# Designing a minibinder for a Salmonella fimbrial chaperone

The target is a periplasmic fimbrial chaperone protein from Salmonella enterica.

Target sequence: MKIISFGVMAAVIFVSNSITPPVYASEQKLNLNTKSFSVKLGATRVIYHAGTVGATLSVNNPQNYPILVQSSVKAADKSSPAPFLVMPPLFRLEANQQSQLRIVRTGGDMPTDRETLQWVCVKAVPPENEPSDTQAKGATLDLNLSINVCDKLIFRRMP

Starting binder sequence: DDDDDDDLEEEIIEKIFIKVIIKGIYLFLLFIIAKNEDGGSEKEAYANAYFKVDGKDRDITFTISMRLHIDDDN

The two are predicted to dock like this:
Amino acid sequence: MKIISFGVMAAVIFVSNSITPPVYASEQKLNLNTKSFSVKLGATRVIYHAGTVGATLSVNNPQNYPILVQSSVKAADKSSPAPFLVMPPLFRLEANQQSQLRIVRTGGDMPTDRETLQWVCVKAVPPENEPSDTQAKGATLDLNLSINVCDKLIFRRMP
Amino acid sequence: DDDDDDDLEEEIIEKIFIKVIIKGIYLFLLFIIAKNEDGGSEKEAYANAYFKVDGKDRDITFTISMRLHIDDDN
Repeated sequence: MKIISFGVMAAVIFVSNSITPPVYASEQKLNLNTKSFSVKLGATRVIYHAGTVGATLSVNNPQNYPILVQSSVKAADKSSPAPFLVMPPLFRLEANQQSQLRIVRTGGDMPTDRETLQWVCVKAVPPENEPSDTQAKGATLDLNLSINVCDKLIFRRMP
Repeated sequence: DDDDDDDLEEEIIEKIFIKVIIKGIYLFLLFIIAKNEDGGSEKEAYANAYFKVDGKDRDITFTISMRLHIDDDN
């Protein structure tokens, strides 16, 4: 009685394997272009002492090609703007180069009796004039991975 | 302070996420090609994907921008 089951199983598998994709030996070519854009920051925390002229944060481009660096300060909710400015807010950083960001307070009423939390966010993006592969045949998929890093910015009152 | 093991783990995590996202983009591309075969005439398509990792003192957000361009064989 059990011999029959082997034959049936083989037939089912054979029929299932006959359903192949309708793309018969497709000659379409896929051209895949991928790039990653990231930064390395000089600290995982930035301390801003109240009463000073600002704080600094180093930023490094670890890629062997240029990036744009876009920076801002967010409130503790990580979305609302905070009363801080990053200078420069957007700049080109060449391959393997390092630069410094300056973080300055622009106003706002800050508590004088406790520390407050903000976030300094630094994003690496492709340069505006990044050419794509212009090959004429097939499909081209451009994939850009852009990495945004938000580090804690601690506003600390003067001792 | 910072140690080498922490930096190594970040690099491994980024590589794993990139692999997963690239495979997801391949599936997205196959879907777009099938849609074009079904009578679409779209020459370009765009998609974004977002991925977030929360750390101790930093948050990392991955943005994947995808542009598909299909040339009519000229």

All structures here, and all verdicts on whether binding rises, falls or holds, are computed rather than measured.

## Design 1

Q: Would the binder swaps I33L and L68V hurt its grip on the target?

A: No, predicted binding holds steady. On the binder's second strand, Leu68 rests against target Leu141, which the shorter valine only grazes, apparently at little cost. Helix position 33 makes no lasting contact either way. The starting design remains the incumbent, the best so far and the base for further swaps.

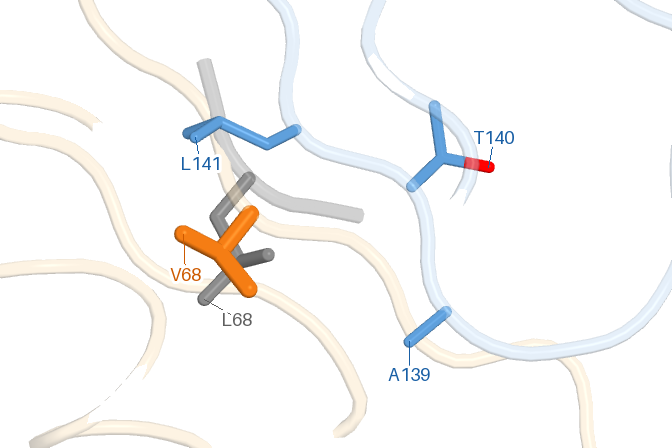
L68V beside target Ala139, Thr140 and Leu141, with the old side chain gray, the new one orange and target residues blue. Throughout, dashed lines are the polar contacts of just the one model drawn; a bond that most other predictions lack is treated as absent in the text.

## Design 2

Q: Is the design with S41G, T63I, S65K and D71H an upgrade or a downgrade?

A: Neither; it is a predicted sideways move. Binder positions 63 and 65 keep their backbone hydrogen bonds to target Ser146 and Asn144, and such bonds need no particular side chain. His71 adds a hydrogen bond to target Thr140 without evident benefit.

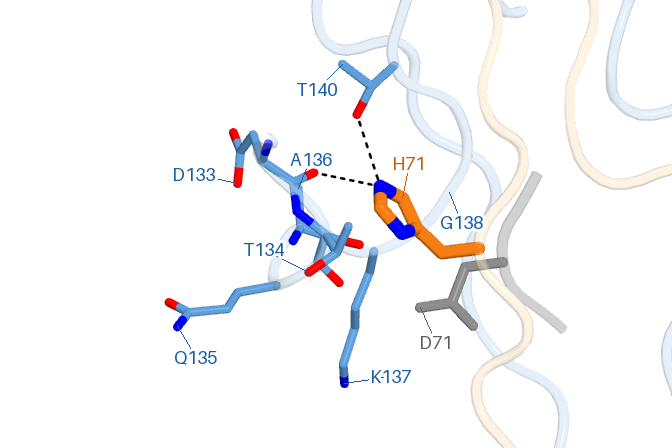
D71H near target Ala136, Gly138 and Thr140, with the old binder overlaid on the new pose.

## Design 3

Q: Do I25E, I60F, T61S and N74V render the binder less effective?

A: No, it is modelled as about equally effective. In a shifted pose, helix residue 25 loses target Leu143 but keeps Leu141, while the larger Phe60 reaches target Val149, perhaps compensating. Ser61 preserves the backbone bond to target Asn148.

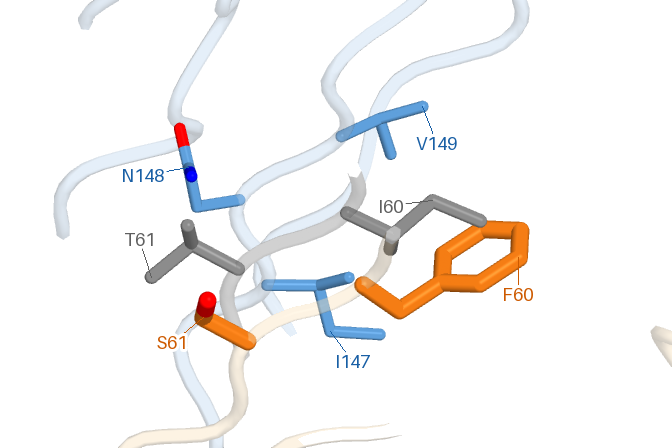
T61S and I60F beside target Ile147, Asn148 and Val149.

## Design 4

Q: Would D59T and T61I loosen the binder's hold?

A: No, binding is expected to stay level, though the pose moves. Binder Asp59 forms a salt bridge with target Lys78. Threonine hydrogen-bonds there instead, while binder Asp54 takes over the salt bridge, which may cover the loss. Ile61 stays paired with the target backbone.

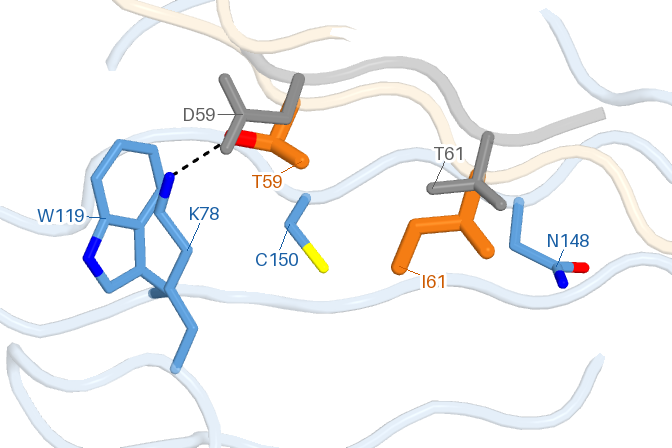
D59T and T61I near target Lys78, Trp119, Asn148 and Cys150.

## Design 5

Q: Are E37H, D59M, F62M and D71L together an upgrade or a downgrade?

A: Neither, by prediction. Met59 lies against target Lys78 and Cys150, and binder Asp54 again supplies the lost salt bridge. Met62 keeps the phenylalanine's hydrophobic contact with target Leu145 but gives up Ile147.

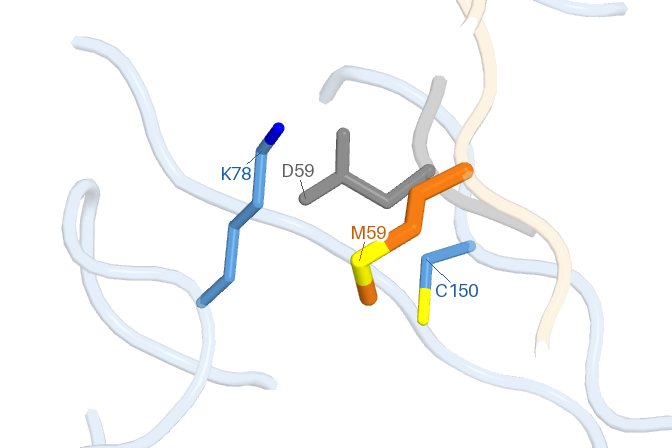
D59M beside target Lys78 and Cys150.

## Design 6

Q: Do T63P and R67Y make the binder less effective?

A: Yes, predicted binding is far weaker, and no reliable pose emerges. In the incumbent, Thr63 pairs with the backbone of target Ser146, and Arg67 forms a salt bridge with target Asp142. Proline lacks the amide hydrogen used in strand pairing and tyrosine lacks the charge, so either could be responsible.

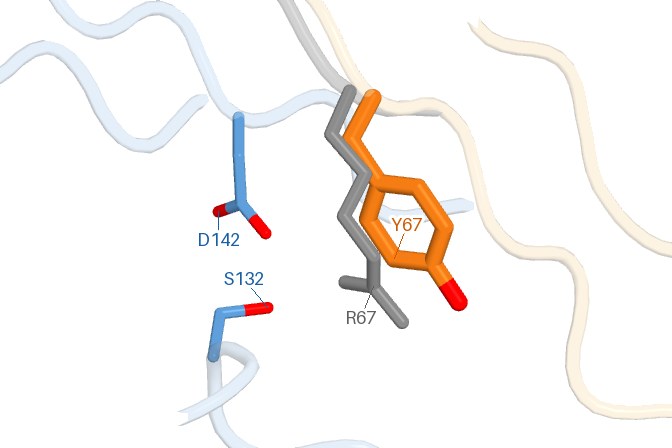
R67Y near target Ser132 and Asp142.

## Design 7

Q: Would I12E and F17S hurt the binder's grip?

A: No, they greatly improve predicted binding, and this design becomes the incumbent. Neither original helix residue touches the target consistently. Glu12 does not either, and Ser17 only brushes target Leu145 and Ile147, so the contacts do not explain the gain. Removing hydrophobic bulk may help the helix settle.

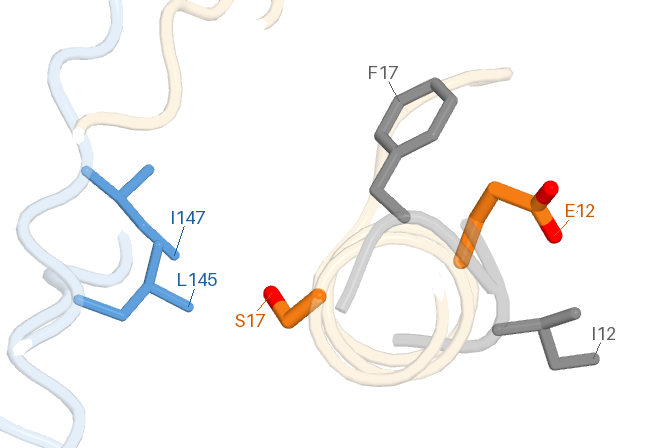
F17S and I12E with target Leu145 and Ile147, the old binder overlaid on the new pose.

## Design 8

Q: Is adding M66L and N74S an upgrade or a downgrade?

A: Neither; computed binding is much the same. Binder Met66 sits against target Leu143, and leucine, similarly nonpolar, keeps that contact and adds target Leu141 as the pose shifts. The binder's terminal residue has no stable partner before or after.

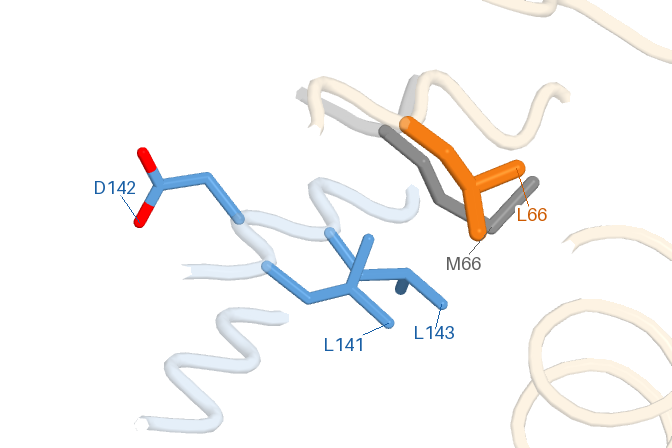
M66L beside target Leu141, Asp142 and Leu143, with the old binder overlaid on the new pose.

## Design 9

Q: Do S17T, V20E, I21A and L30F render the binder less effective?

A: Yes, far less effective in the prediction. The pose changes, and none of the new helix residues holds a target contact. Ile21 had covered target Leu143 and Leu145, so trimming it to alanine is a plausible cause. So is placing a charge at binder position 20, near target Leu145.

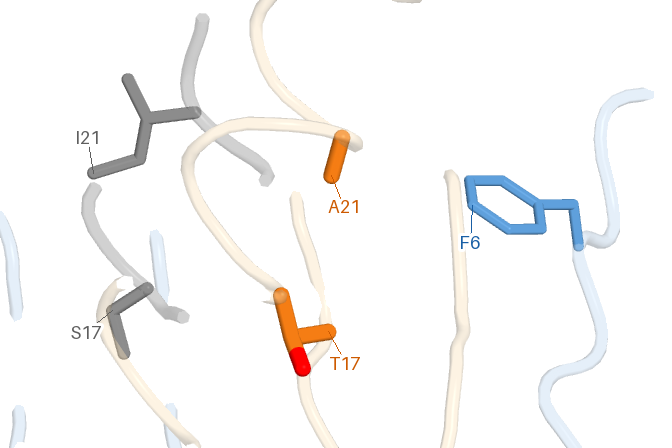
I21A and S17T with target Phe6, the old binder overlaid on the new pose.

## Design 10

Q: Would I18W, D59V, F62T and R67Y weaken the binder's hold?

A: Yes, predicted binding falls. Trp18 gains target Ser36, Leu143 and Leu145, but binder Ile21 and Ile64 lose that same Leu143 in the altered pose. The salt bridges to target Lys78 and Asp142 disappear, and Thr62 misses target Ile147. These losses seem to outweigh the tryptophan's packing.

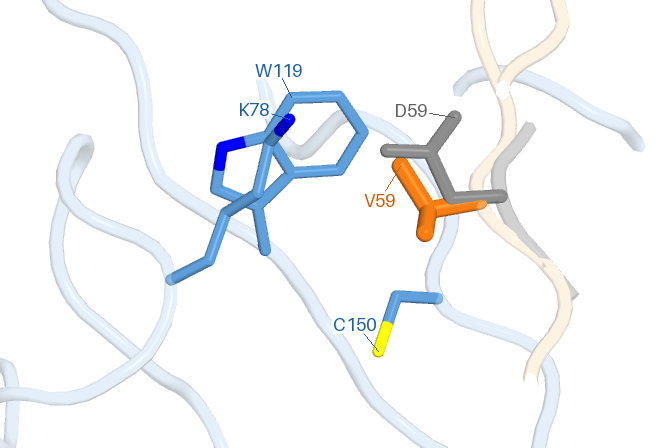
D59V beside target Lys78, Trp119 and Cys150.

## Design 11

Q: Is the design with F28Y, D57S, M66E and H69E an upgrade or a downgrade?

A: A large predicted downgrade, with no trustworthy pose. Serine cannot reproduce the salt bridge from binder Asp57 to target Lys152, and Glu66 brings a charge where methionine met target Leu143. Burying charge is costly, making M66E a reasonable but unproven suspect.

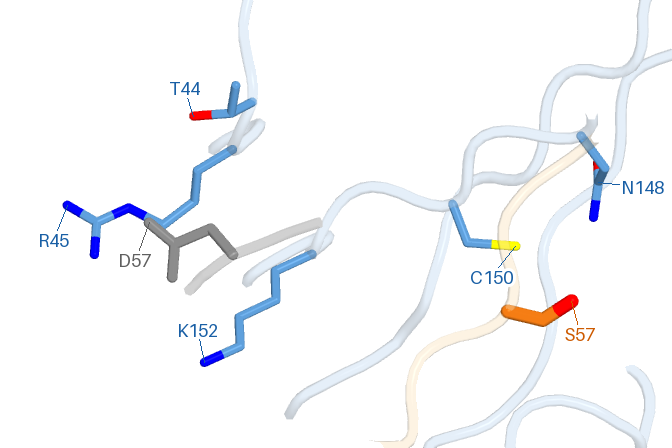
D57S near target Thr44, Arg45 and Lys152, with the variant overlaid on the earlier pose.

## Design 12

Q: Do S17D, R58K, D59S and L68Q make the binder less effective?

A: Yes, modelled binding drops sharply, and the binder's placement is uncertain. The incumbent's Arg58 forms a salt bridge with target Asp151, bonds to the backbone of target Ala43 and lies along target Thr44 and Val149. Lysine keeps the charge but may not sustain that network. Polar Gln68 may also suit target Leu141 poorly.

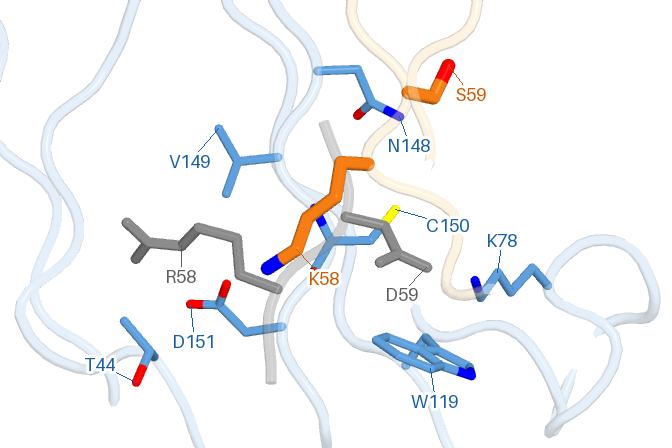
R58K and D59S near target Thr44, Lys78, Val149 and Asp151, with the variant overlaid on the earlier pose.

## Design 13

Q: Would L29I, D57H, R58M and L68M hurt the binder's grip?

A: Yes, severely, according to the prediction. In a shifted pose, Met58 retains packing but loses arginine's bonds to target Ala43 and Asp151. His57 keeps only its backbone bond to target Lys152, and Met68 slips off target Leu141. This fits an important role for Arg58 without isolating it.

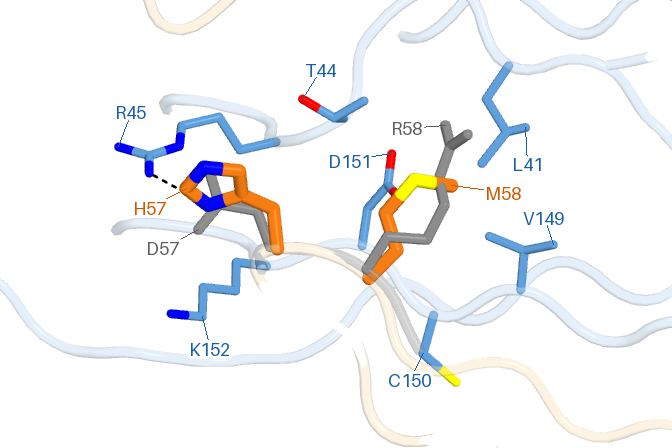
D57H and R58M near target Thr44, Arg45, Asp151 and Lys152.

## Design 14

Q: Are E9L, Y26V, N36S and D57A an upgrade or a downgrade?

A: Neither; the pose moves, but predicted binding holds. Ala57 loses the salt bridge to target Lys152 while keeping its backbone bond and packing there, suggesting the charge is dispensable here. On the helix, Val26 loses target Met9 and Ser36 gains target Pro21.

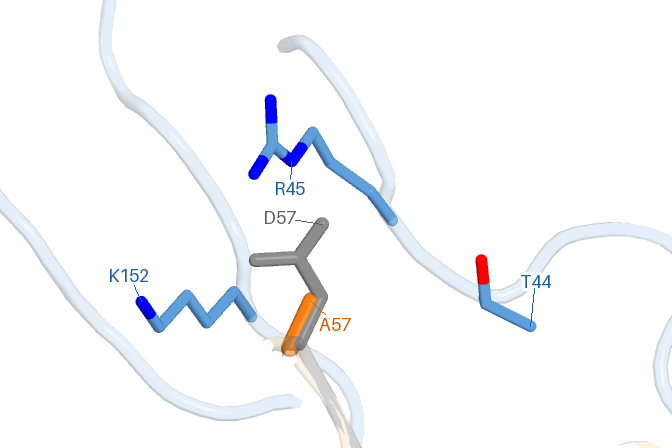
D57A beside target Thr44, Arg45 and Lys152.

## Design 15

Q: Do L30F, E37Q, D57G and L68R render the binder less effective?

A: Yes, it is computed to be less effective. Gly57 retains only the backbone bond to target Lys152 and may loosen the loop. Charged Arg68 merely skims target Leu141, where leucine sat snugly. The two helix swaps make no lasting contact.

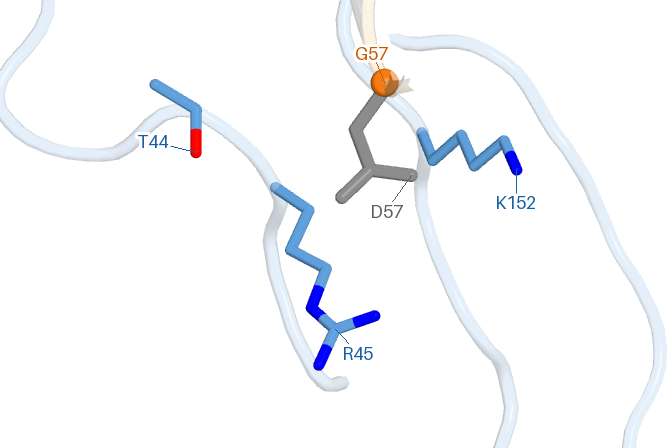
D57G beside target Thr44, Arg45 and Lys152.

## Design 16

Q: Would Y26E, L30F, E37D and R67Q loosen the binder's hold?

A: Yes, binding is expected to be much weaker. Neutral Gln67 keeps the backbone bond to target Asp142 but not the salt bridge, and Glu26 loses target Met9. As the pose shifts, binder Ile21 also leaves target Leu143 and Leu145, so both charge pairing and helix packing may contribute.

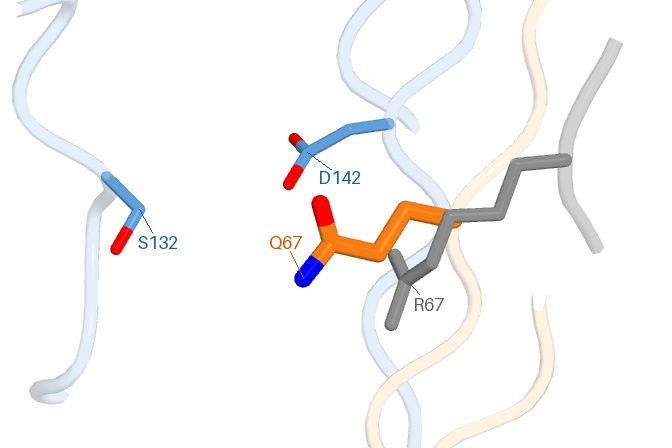
R67Q near target Ser132 and Asp142.

## Design 17

Q: Is the design with A34K, D54V, I64V and D71N an upgrade or a downgrade?

A: A predicted upgrade, and the new incumbent. In a shifted pose, Asn71 keeps the backbone bond to target Gly138 and adds hydrogen bonds to the backbone of target Gln135 and Ala136. Its amide can donate hydrogen bonds as aspartate cannot, which may help, though the swaps are not separated. Val64 still meets target Leu143, Val54 grazes target Phe6 and Gly7, and Lys34 has no stable partner.

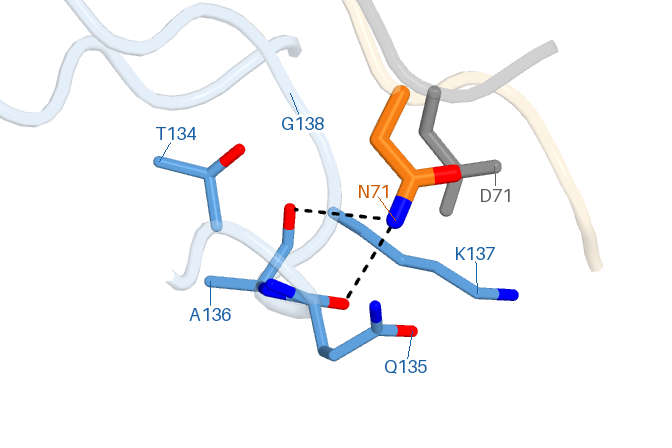
D71N near target Gln135, Ala136 and Gly138.

## Design 18

Q: Do E12N, D57R, T63E and N71D make the binder less effective?

A: Yes, predicted binding declines, so the incumbent stays. Arg57 gives up salt bridges to target Arg45 and Lys152 and places a positive charge beside the former. Asp71 loses asparagine's extra hydrogen bonds. A new salt bridge from Glu63 to target Lys123 apparently cannot compensate.

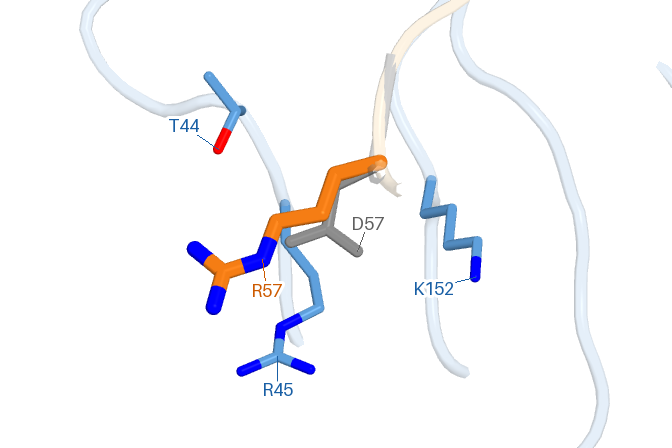
D57R beside target Thr44, Arg45 and Lys152.

## What this target wants

The best overall is design 17, which carries I12E, F17S, A34K, D54V, I64V and D71N. It is predicted to bind far better than the start, with a confidently modelled interface.

Final binder sequence: DDDDDDDLEEEEIEKISIKVIIKGIYLFLLFIIKKNEDGGSEKEAYANAYFKVVGKDRDITFTVSMRLHINDDN

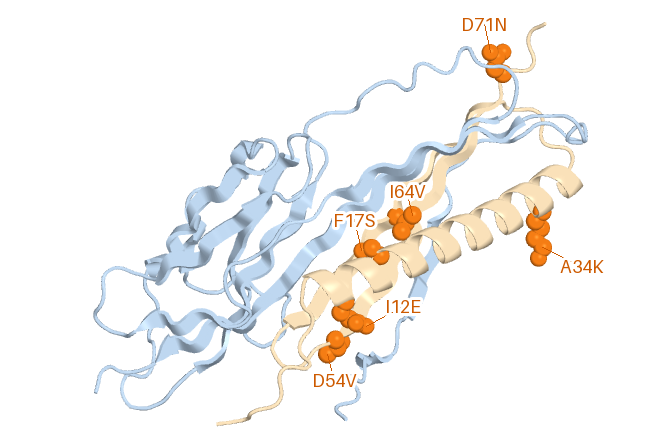
The whole final complex, with the target pale blue, the binder pale orange and side chains that differ from the start as orange spheres.

The predictions favor a binder strand whose odd positions from 57 to 71 pair with the target backbone from Lys152 to Gly138. Between them, nonpolar side chains at binder positions 60, 62, 64, 66 and 68 cover target Val149, Ile147, Leu145, Leu143 and Leu141. Binder Ile21, Ile25 and Phe28 add packing from the helix, although position 25 tolerates glutamate in one design.

They also favor binder Arg58 and Arg67 opposite target Asp151 and Asp142, asparagine at binder position 71, and Glu12 together with Ser17 on the helix. Binder positions 57 and 59 suit aspartate but can accept some neutral residues, such as alanine at 57 and threonine or methionine at 59.

The predictions argue against proline in the pairing strand, positive charge beside target Arg45, shrinking binder Ile21, and charged or polar residues at binder positions 66 and 68. Because every design combines swaps, each of these preferences is an inference.